Substitutions in a minibinder against methionyl-tRNA formyltransferase

Target, methionyl-tRNA formyltransferase: MKDLRIVFMGTPDFAVTILKHLVDHNYNIVGVITAADKPAGRGRKLNESAVKKYALSENLKVLQPTNLKDESFLNELNSLEVDLQIVVAFRMLPKSVWQLPKFGTFNLHASLLPEYRGAAPIHWAIINGESKTGVTTFFIDEKIDTGEIILQEEINITEDETVGTLHDKLMYLGADLVAKTVNAISEGDIKTKKQPDLEEKQAPKLFPENTRIDWSKSITEIYNQIRGLNPFPAAWTVINNNEEQLKTKLYKVRKVTEEHGFEFGKIISSKNELKVAVNKGFIIIDEIKIAGKKKLDSKSLLNGFVFSENAKML

Starting binder, 66 residues: MEYKSYTDFFEKNEEPIDKLEEAFDKDPALYKKFLKAFKKSGYSYYDYFFYFFYAFLNFYDLYVKK

A model of the two together, with the target as the first chain:
């Protein structure tokens, strides 16, 4: 039971952190499945996944199927005599793959399931103003993110949290939870919980259409959107300055509650401060990137950039 | 190549992101092509940041970078 034969599946650096945690703690990783190598453009070598690079550095067996239903792949996978499969940031698996091991296949999700099923739970937890989030391990079944919950771990979202800082915290929290989940399975000490059929909160993919700042929203909604998209994809807006429209990303901001008579979106600048009027207060900009320029702190921007009296966020 | 933090990863990839976004602004058809490819991707959630970055960088390499 303690020496389960494990296959790990993952592609990005998030998955490497978790695989490395398992390897460093002497779990029996008999194979690693990752994305196929990609062309890296003209004059460059093939772009190997982060997981592949790590796995090779540790002399782990690597499988790179393009078709997860391919017979030669399934035969090779079956020959590893896998007891347990772990999926972190990988593709959807067909039943023939996730059903294979006798102890099942589990996945790690960066939310407290059933909340925030979907593509961007870390971002949406912050954008929606949650004070807590976490990681969940669950067994894979026919539907995405709906299988029975094995373990969960929560973490607080701080007032000034960004998706960048939270992502890194959840990466390490997830690594610990995956190890705990493997131990619980190997010891036969698990009681799973069925997820309800209804999703409570959504975490859809992010696009330019749903990451643009709406300056008519509340100061708290605007603040949470900016920090929840920092540093990527970043909340964006358009500055109208002297009839020039400048696509702009906002990274670090503060909020100040204060009554005022300015129209929403009005840019108010001084030698040392850049702020935007919103309902019942201001968003104070600390880090900003105007298209075509480097990301700058606001003081550095103000040394070389002049906002007109009528400058406005659109 | 070695991951240190979310911010470090973004900073290392800022130039190709900027160039691809500029290309999207100049060529809406290219943007629609990216959206179609990204919507069809079968990536599960765990890391929207890395899935978007890997799809973004791959698309930059194939259609923008020469």
């Amino acid at each position: 039971m303690k020496d389960l034969r494990i296959v790990f599946m993952g592609t990005p650096d998030f998955a490497v952190t978790i695989l490395k945690h398992l390897v460093d703690h002497n779990y029996n990783i008999v194979g690693v499945i990752t994305a196929a190598d990609k062309p890296a453009g003209r004059g460059r070598k093939l772009n190997e996944s982060a997981v592949k690079k790590y796995a090779l550095s540790e002399n782990l067996k690597v499988l790179q199927p393009t078709n997860l239903k391919d017979e030669s792949f399934l035969n090779e996978l079956n020959s590893l005599e896998v007891d347990l499969q772990i999926v972190v940031a990988f593709r959807m698996l067909p039943k023939s793959v996730w059903q294979l091991p006798k102890f099942g296949t589990f996945n790690l999700h960066a939310s407290l399931l059933p909340e925030y099923r979907g593509a961007a739970p870390i971002h949406w937890a912050i954008i929606n103003g949650e004070s807590k989030t976490g990681v969940t391990t669950f067994f894979i079944d026919e539907k995405i993110d709906t299988g029975e919950i094995i373990l969960q771990e929560e973490i607080n979202i701080t007032e000034d949290e960004t998706v960048g800082t939270l992502h890194d915290k959840l990466m390490y929290l997830g690594a610990d939870l995956v190890a705990k989940t493997v131990n619980a399975i190997s010891e036969g000490d698990i009681k799973t919980k069925k997820q309800p059929d209804l999703e409570e909160k959504q975490a859809p993919k992010l696009f330019p259409e749903n990451t643009r700042i709406d300056w008519s929203k509340s100061i708290t909604e605007i603040y949470n959107q900016i920090r929840g998209l920092n540093p990527f994809p970043a909340a964006w807006t358009v500055i109208n300055n002297n009839e020039e429209q400048l696509k702009t990303k906002l990274y670090k901001v503060r909020k100040v509650t204060e009554e005022h008579g300015f129209e929403f979106g009005k840019i108010i600048s001084s030698k040392n401060e850049l702020k935007v009027a919103v309902n019942k207060g201001f968003i104070i900009i600390d880090e900003i990137k105007i298209a075509g320029k480097k990301k700058l702190d606001s003081k550095s921007l103000l040394n070389g950039f002049v906002f007109s009296e009528n400058a406005k966020m659109l | 190549m070695e991951y240190k933090s979310y911010t470090d990863f973004f900073e290392k990839n800022e130039e190709p992101i900027d160039k691809l976004e500029e290309a999207f602004d100049k060529d809406p058809a290219l943007y629609k092509k990216f959206l179609k490819a990204f919507k069809k991707s079968g990536y599960s959630y765990y890391d929207y940041f890395f899935y978007f970055f890997y799809a973004f960088l791959n698309f930059y390499d194939l259609y923008v970078k020469k």

The binder has three helices, with an aromatic-rich loop between the second and third. It starts out against target hydrophobic residues such as Phe14, Phe207 and Phe232, with salt bridges to nearby target lysines. Every structure and binding effect here is computed, and none is measured. Each round is compared with the incumbent, the best design so far, and substitutions are always in the binder.

Round 1. The substitutions are Phe38Tyr, Tyr45Phe and Tyr51Glu. Phe38 lies against target Lys205 and Phe207, Tyr45 grazes target Ala119, and Tyr51 has no lasting contact. Predicted binding is about unchanged, so the starting design stays. Tyr38 adds a hydrogen bond to the target Leu206 backbone, perhaps offset by binder Tyr31 losing its bond to target Glu209.

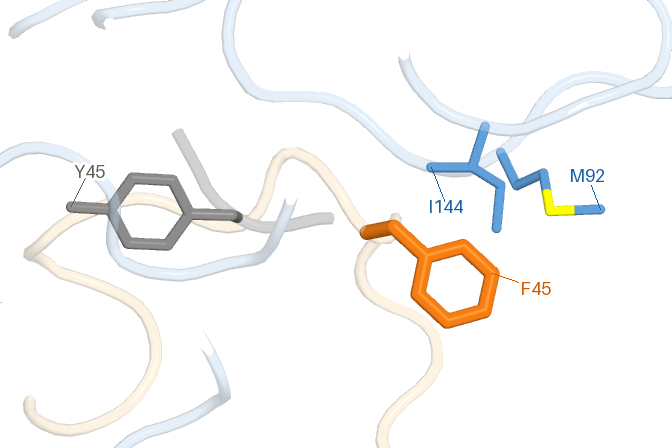
Tyr45Phe near target Met92 and Ile144, with the old binder laid onto the new pose, the old side chain gray, the new one orange and target residues blue. Dashes in these pictures mark polar contacts in a single prediction; a bond that most other predictions lack is treated as absent in the text.

Round 2. Phe38Tyr returns with Tyr6Phe, Gly42Asp and Lys65Ala. Tyr6, in the first helix, packs around target Pro231 and hydrogen-bonds to the target Phe232 backbone. Gly42 pairs backbones with target Met92, and Lys65 brushes target Arg44. The set is predicted to strengthen binding and becomes the incumbent. Tyr38 again bonds to target Leu206, while Phe6 and Asp42 give up the bonds to target Phe232 and Met92. Removing a lysine near target arginines may ease repulsion, but no substitution can be credited alone.

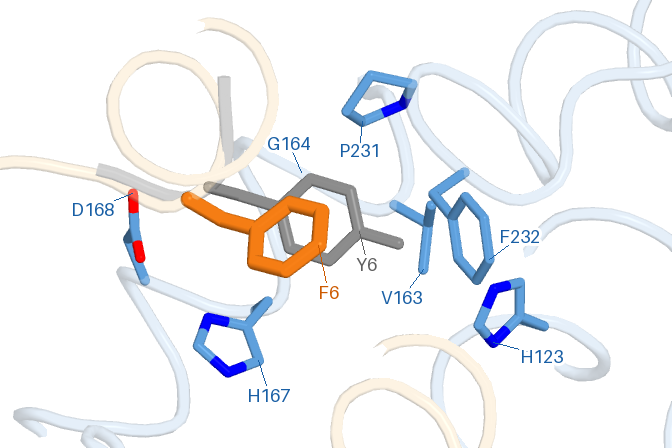
Tyr6Phe beside target Gly164, His167, Asp168, Pro231 and Phe232.

Round 3. Thr7Asn, Tyr48Gly and Lys66Glu change residues that only skim target Pro231, Ala119 and Arg42, respectively. The predicted effect is positive, and all three carry forward. Gly48 forms a backbone hydrogen bond with target Ala119, plausibly because the loop can approach more closely without the ring. Glu66 may also suit target Arg42 better than lysine does, though that contact stays faint.

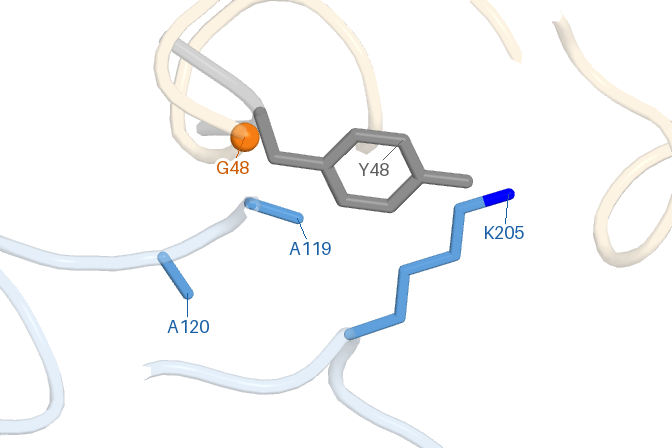
Tyr48Gly with target Ala119, Ala120 and Lys205.

Round 4. Phe10Val and Phe50Met replace rings that rest on target Pro231 and Phe232, and on target Pro12, Phe14 and His167, respectively. The prediction is essentially level, and the incumbent stands. Val10 keeps both partners, while Met50 keeps only target His167. These positions apparently tolerate other hydrophobic side chains.

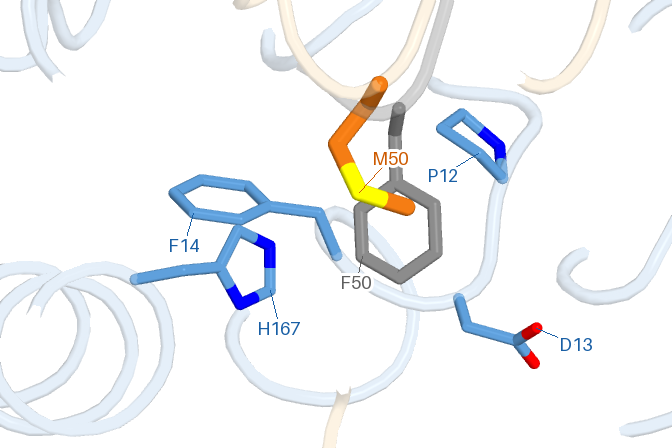
Phe50Met near target Pro12, Asp13, Phe14 and His167.

Round 5. This round combines Glu21Trp, Asp61Val and Ala65Gln. Glu21 forms a salt bridge with target Lys249, Asp61 touches target Ala40 and hydrogen-bonds to target Gly41 and Asn47, and Ala65 is marginal. Predicted binding is weaker, and the set is dropped. Trp21 merely leans on the lysine, Val61 moves to target Arg44, and binder Tyr45 loses packing on target Val87, Leu93 and Ile140. Either the lost polar pairings or the disturbed loop could be responsible.

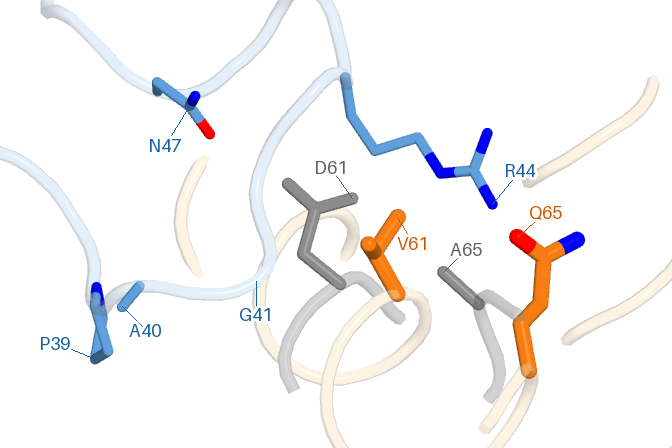
Asp61Val and Ala65Gln near target Ala40, Gly41, Arg44 and Asn47.

Round 6. Phe10His, Asp42Gln and Asp47Phe are tested together. Phe10 sits on target Pro231 and Phe232, Asp42 now shares a backbone bond with target Met92, and Asp47 hovers near target Ala110. There is no clear predicted change, so none is kept. Phe47 enters a hydrophobic pocket that includes target Phe14, Leu108, Ile122 and Leu170, and His10 bonds to the target Pro231 backbone. The loss of the loop's backbone bonds to target Met92 and Ala119 may cancel these additions.

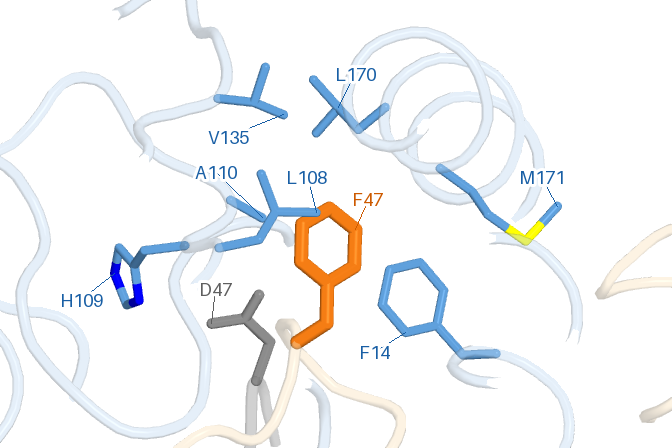
Asp47Phe among target Phe14, Leu108, Ala110, Leu170 and Met171.

Round 7. The substitutions are Ser44Met, Phe49Thr and Phe53Val. Ser44 touches target Ile144, Phe49 covers target His123, Val163 and His167, and Phe53 meets target Phe232. The variant ties in the prediction and is set aside. Met44 gains a backbone bond with target Phe90, Thr49 retains both histidines, and Val53 still reaches target Phe232. In this pose, neither ring appears essential.

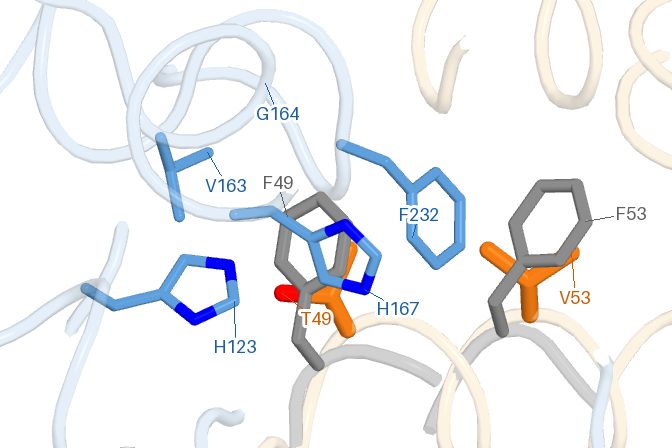
Phe49Thr and Phe53Val with target His123, Val163, His167 and Phe232.

Round 8. Asp25Pro, Tyr46Glu, Phe50Asp and Asp61Leu come together. Asp25 pairs with target Lys247, Tyr46 packs on target Pro12 and Ala89, Phe50 on target Pro12, Phe14 and His167, and Asp61 sits by target Ala40 and Asn47. The result is a predicted loss, leaving the incumbent in place. Pro25 forfeits the salt bridge, and Leu61 the bond to target Asn47. Glu46 and Asp50 find hydrogen bonds to target Ala110 and His167, but these may not repay the cost of placing charges on a largely nonpolar surface.

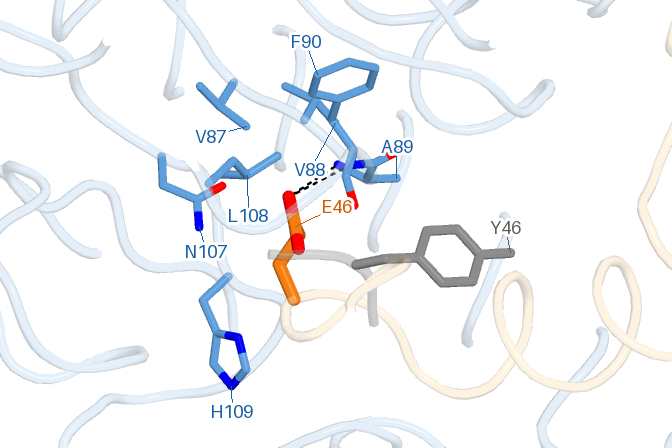
Tyr46Glu near target Ala89, Asn107, Leu108 and His109.

Round 9. Asp61Asn alone neutralizes the third-helix residue that contacts target Ala40, Gly41 and Asn47. Predicted binding holds steady, and Asp61 stays. Asn61 keeps the packing and the backbone bond to target Gly41 but loses the bond to target Asn47. That bond therefore seems dispensable, and is unlikely by itself to explain rounds 5 and 8.

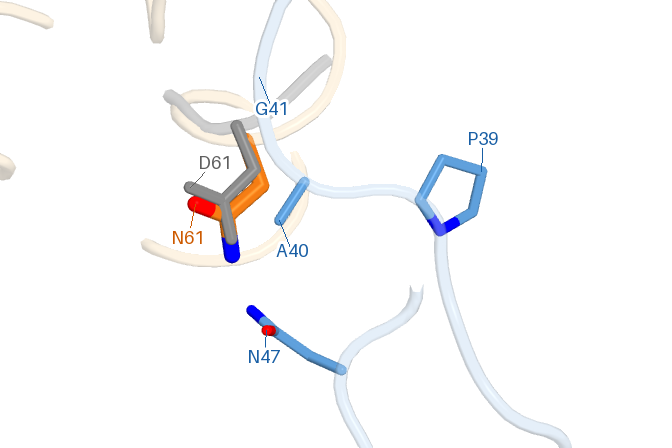
Asp61Asn beside target Pro39, Ala40, Gly41 and Asn47.

Round 10. Phe49Ile replaces the loop ring lying on target His123, Val163 and His167. The predicted effect is neutral, and Phe49 is retained. Isoleucine reaches the same partners, which suggests, as threonine did, that this patch needs no aromatic ring.

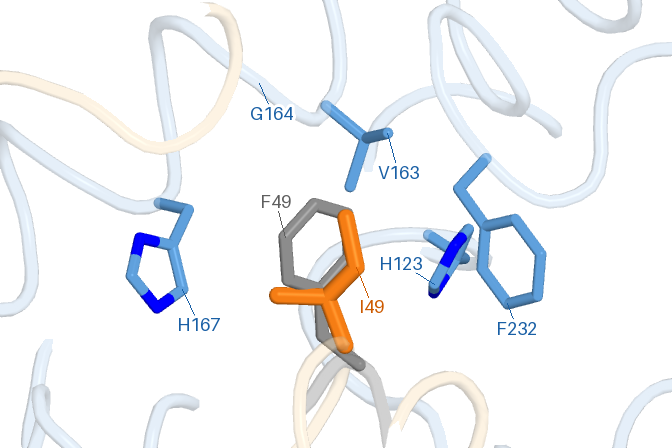
Phe49Ile against target His123, Val163 and His167.

Round 11. Tyr3Arg and Tyr38Gln exchange two tyrosines. Tyr3 packs on target Asp13 and Met171 and bonds to target Asp168, while Tyr38 engages target Lys205, Leu206 and Phe207. The pair comes out behind in the prediction and is discarded. Arg3 leaves its old partners for target Tyr172, and Gln38 loses the bond to target Leu206 and the packing on target Lys205. Flexible polar chains probably cannot match tyrosine's combination of a flat surface and a hydroxyl, though either position could account for the loss.

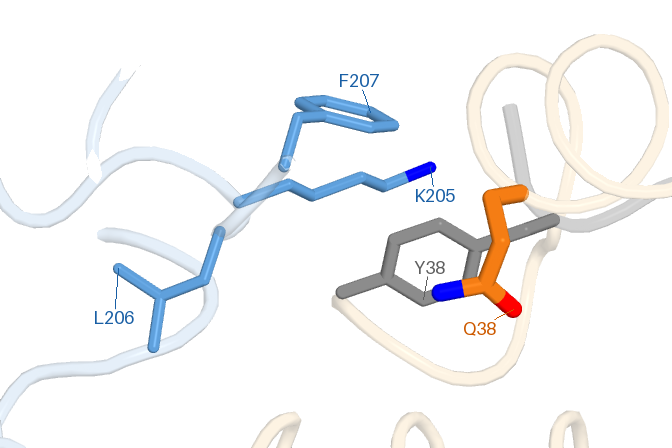
Tyr38Gln with target Lys205, Leu206 and Phe207.

Round 12. Asp47Gly removes a side chain that only grazes target Ala110, Ala119 and Pro121. This yields a predicted gain and a new incumbent. Gly47 makes a backbone hydrogen bond with target Ala110, binder Tyr46 reaches target Phe14, and binder Phe49 reaches target Phe14 and Leu108. The phenylalanine in round 6 also removed the charge, without a net benefit in that set, so glycine's small size and flexibility are likely to matter.

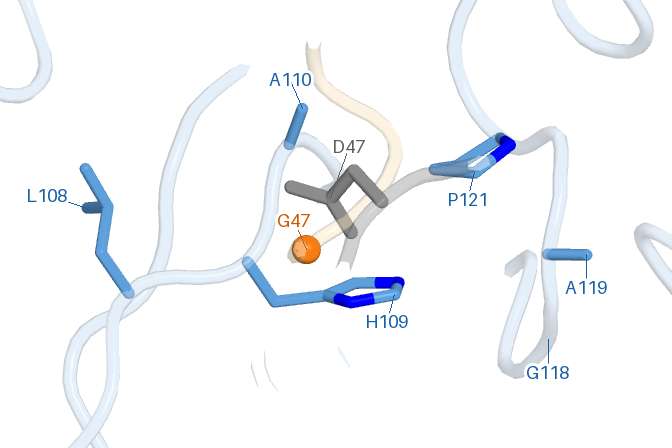
Asp47Gly near target Leu108, His109, Ala110, Ala119 and Pro121.

Round 13. Tyr51His and Phe52Gly alter the third helix, where Tyr51 now packs on target Ala119 and Lys205, and Phe52 on target Phe232. Predicted binding is stronger, and both are adopted. His51 only brushes target Lys205, and Gly52 scarcely meets target Phe232. The contacts do not explain the gain, although relief of crowding is possible.

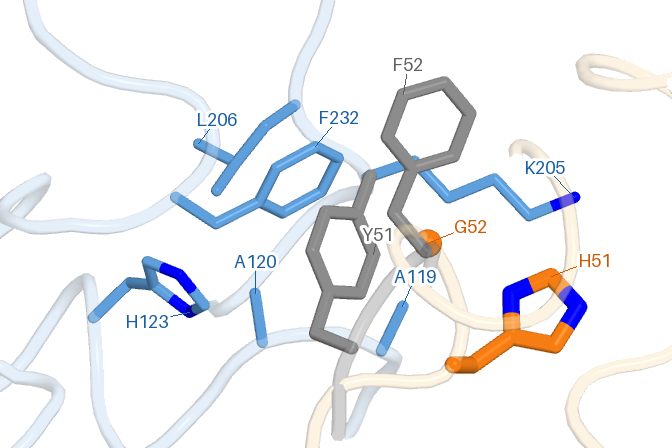
Phe52Gly and Tyr51His near target Ala119, Lys205, Leu206 and Phe232.

Round 14. The substitutions are Lys39Gln and Tyr45Phe. Lys39 contacts target Lys205 and Phe207. Tyr45 is now nestled among target Val87, Met92, Leu93 and Ile140, and bonds to the target Leu93 backbone. The prediction hardly moves, and the incumbent remains. Gln39 preserves its contacts, and Phe45 loses only the Leu93 bond, so the ring probably matters more than the hydroxyl.

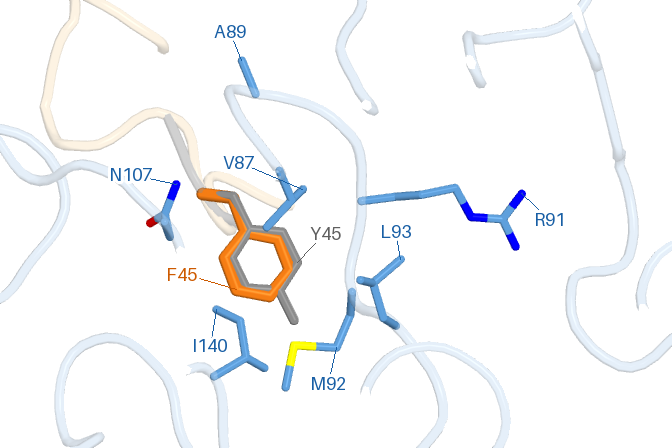
Tyr45Phe among target Val87, Met92, Leu93, Asn107 and Ile140.

Round 15. This round brings Tyr3Gln, Phe10Thr and Ala65Tyr. Tyr3 bonds to target His167 and Asp168 and packs on target Met171, Phe10 rests on target Pro231 and Phe232, and Ala65 skims target Gly41 and Arg42. The set is predicted to weaken binding sharply and is dropped. Gln3 shifts to target Thr17, Thr10 loses target Phe232, and Tyr65 meets target Pro39. The salt bridge from binder Glu14 to target Lys295 also disappears. Since position 10 tolerated valine and histidine, and round 11 also removed Tyr3, that tyrosine is the leading suspect.

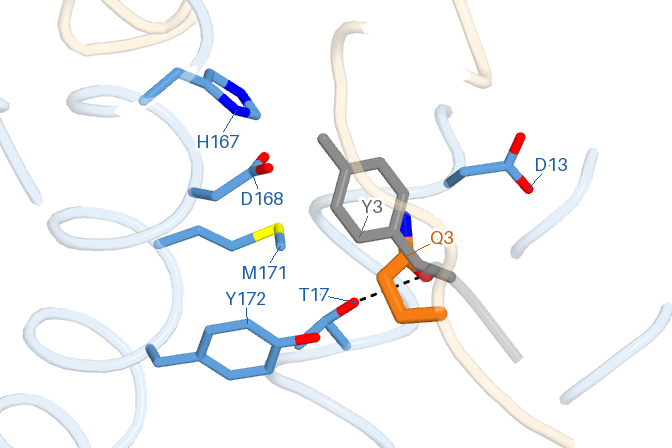
Tyr3Gln near target Thr17, His167, Asp168 and Met171.

Round 16. Ser5Leu, Glu14Pro, Tyr46Phe and Phe50Tyr are combined. Ser5 grazes target Asp168, Glu14 pairs with target Lys295, Tyr46 covers target Pro12, Phe14 and Ala89, and Phe50 now lies on target His123, Val163 and His167. A large predicted loss follows, and none is kept. The pose shifts, with Leu5 on target Met171, Phe46 toward target His109 and Pro121, and Tyr50 toward target Pro12. Pro14 loses the salt bridge and may distort the first helix, though its share cannot be separated from the others.

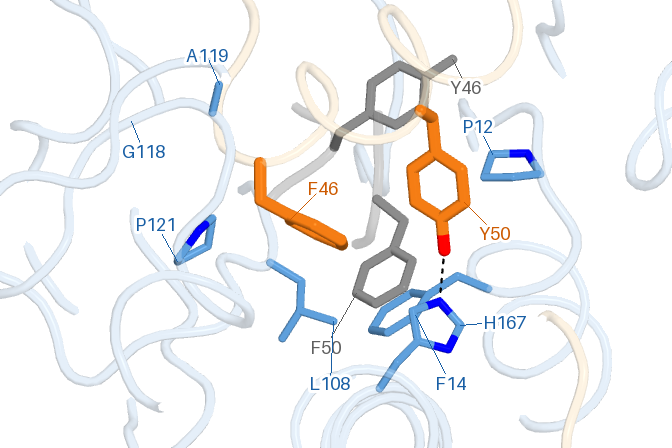
Tyr46Phe and Phe50Tyr near target Pro12, Phe14, Pro121 and His167.

The best design is the incumbent from round 13, which carries the substitutions of rounds 2, 3, 12 and 13. Its modelled interface is confident, and its predicted binding is far stronger than that of the starting design.

Final binder: MEYKSFNDFFEKNEEPIDKLEEAFDKDPALYKKFLKAYKKSDYSYYGGFFHGFYAFLNFYDLYVAE

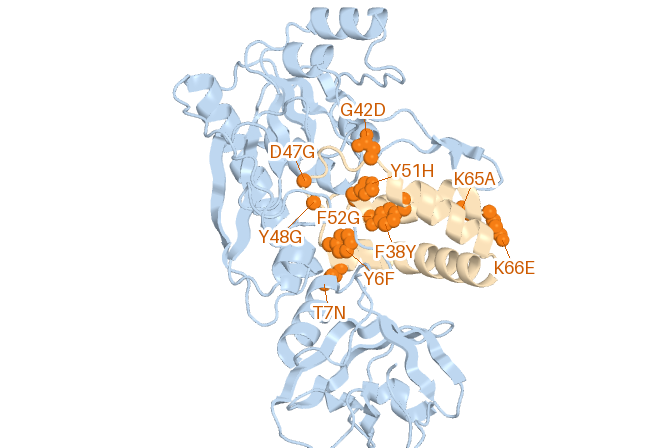
The final complex, with the target pale blue, the binder pale orange and side chains that differ from the start as orange spheres.

The predictions favor a binder loop that combines large hydrophobic side chains with small, flexible neighbors. Binder position 45 takes tyrosine or phenylalanine among target Val87, Leu93 and Ile140, and Tyr46 covers target Pro12 and Phe14. Binder Phe49 ends up in the pocket around target Leu108, Ile122 and Leu170, a placement reached only after its replacements were tried. Glycine at binder position 47, bonding through its backbone to target Ala110, is the only substitution with a predicted gain on its own. Gly48, His51 and Gly52 are favored as parts of sets.

Around this loop, the predictions favor keeping binder Tyr3 at target His167, Asp168 and Met171, and Tyr38 at target Lys205 to Phe207. Binder rings at 6, 10 and 53 cover the patch at target Pro231 and Phe232, though 10 and 53 accept valine. Acidic binder residues at 14, 18 and 21 pair with target Lys295, Lys289 and Lys249. On the evidence of combined substitutions, the changes to avoid are flexible polar replacements for Tyr3 or Tyr38, acidic residues at 46 and 50, proline in the first helix, and the loss of those salt bridges.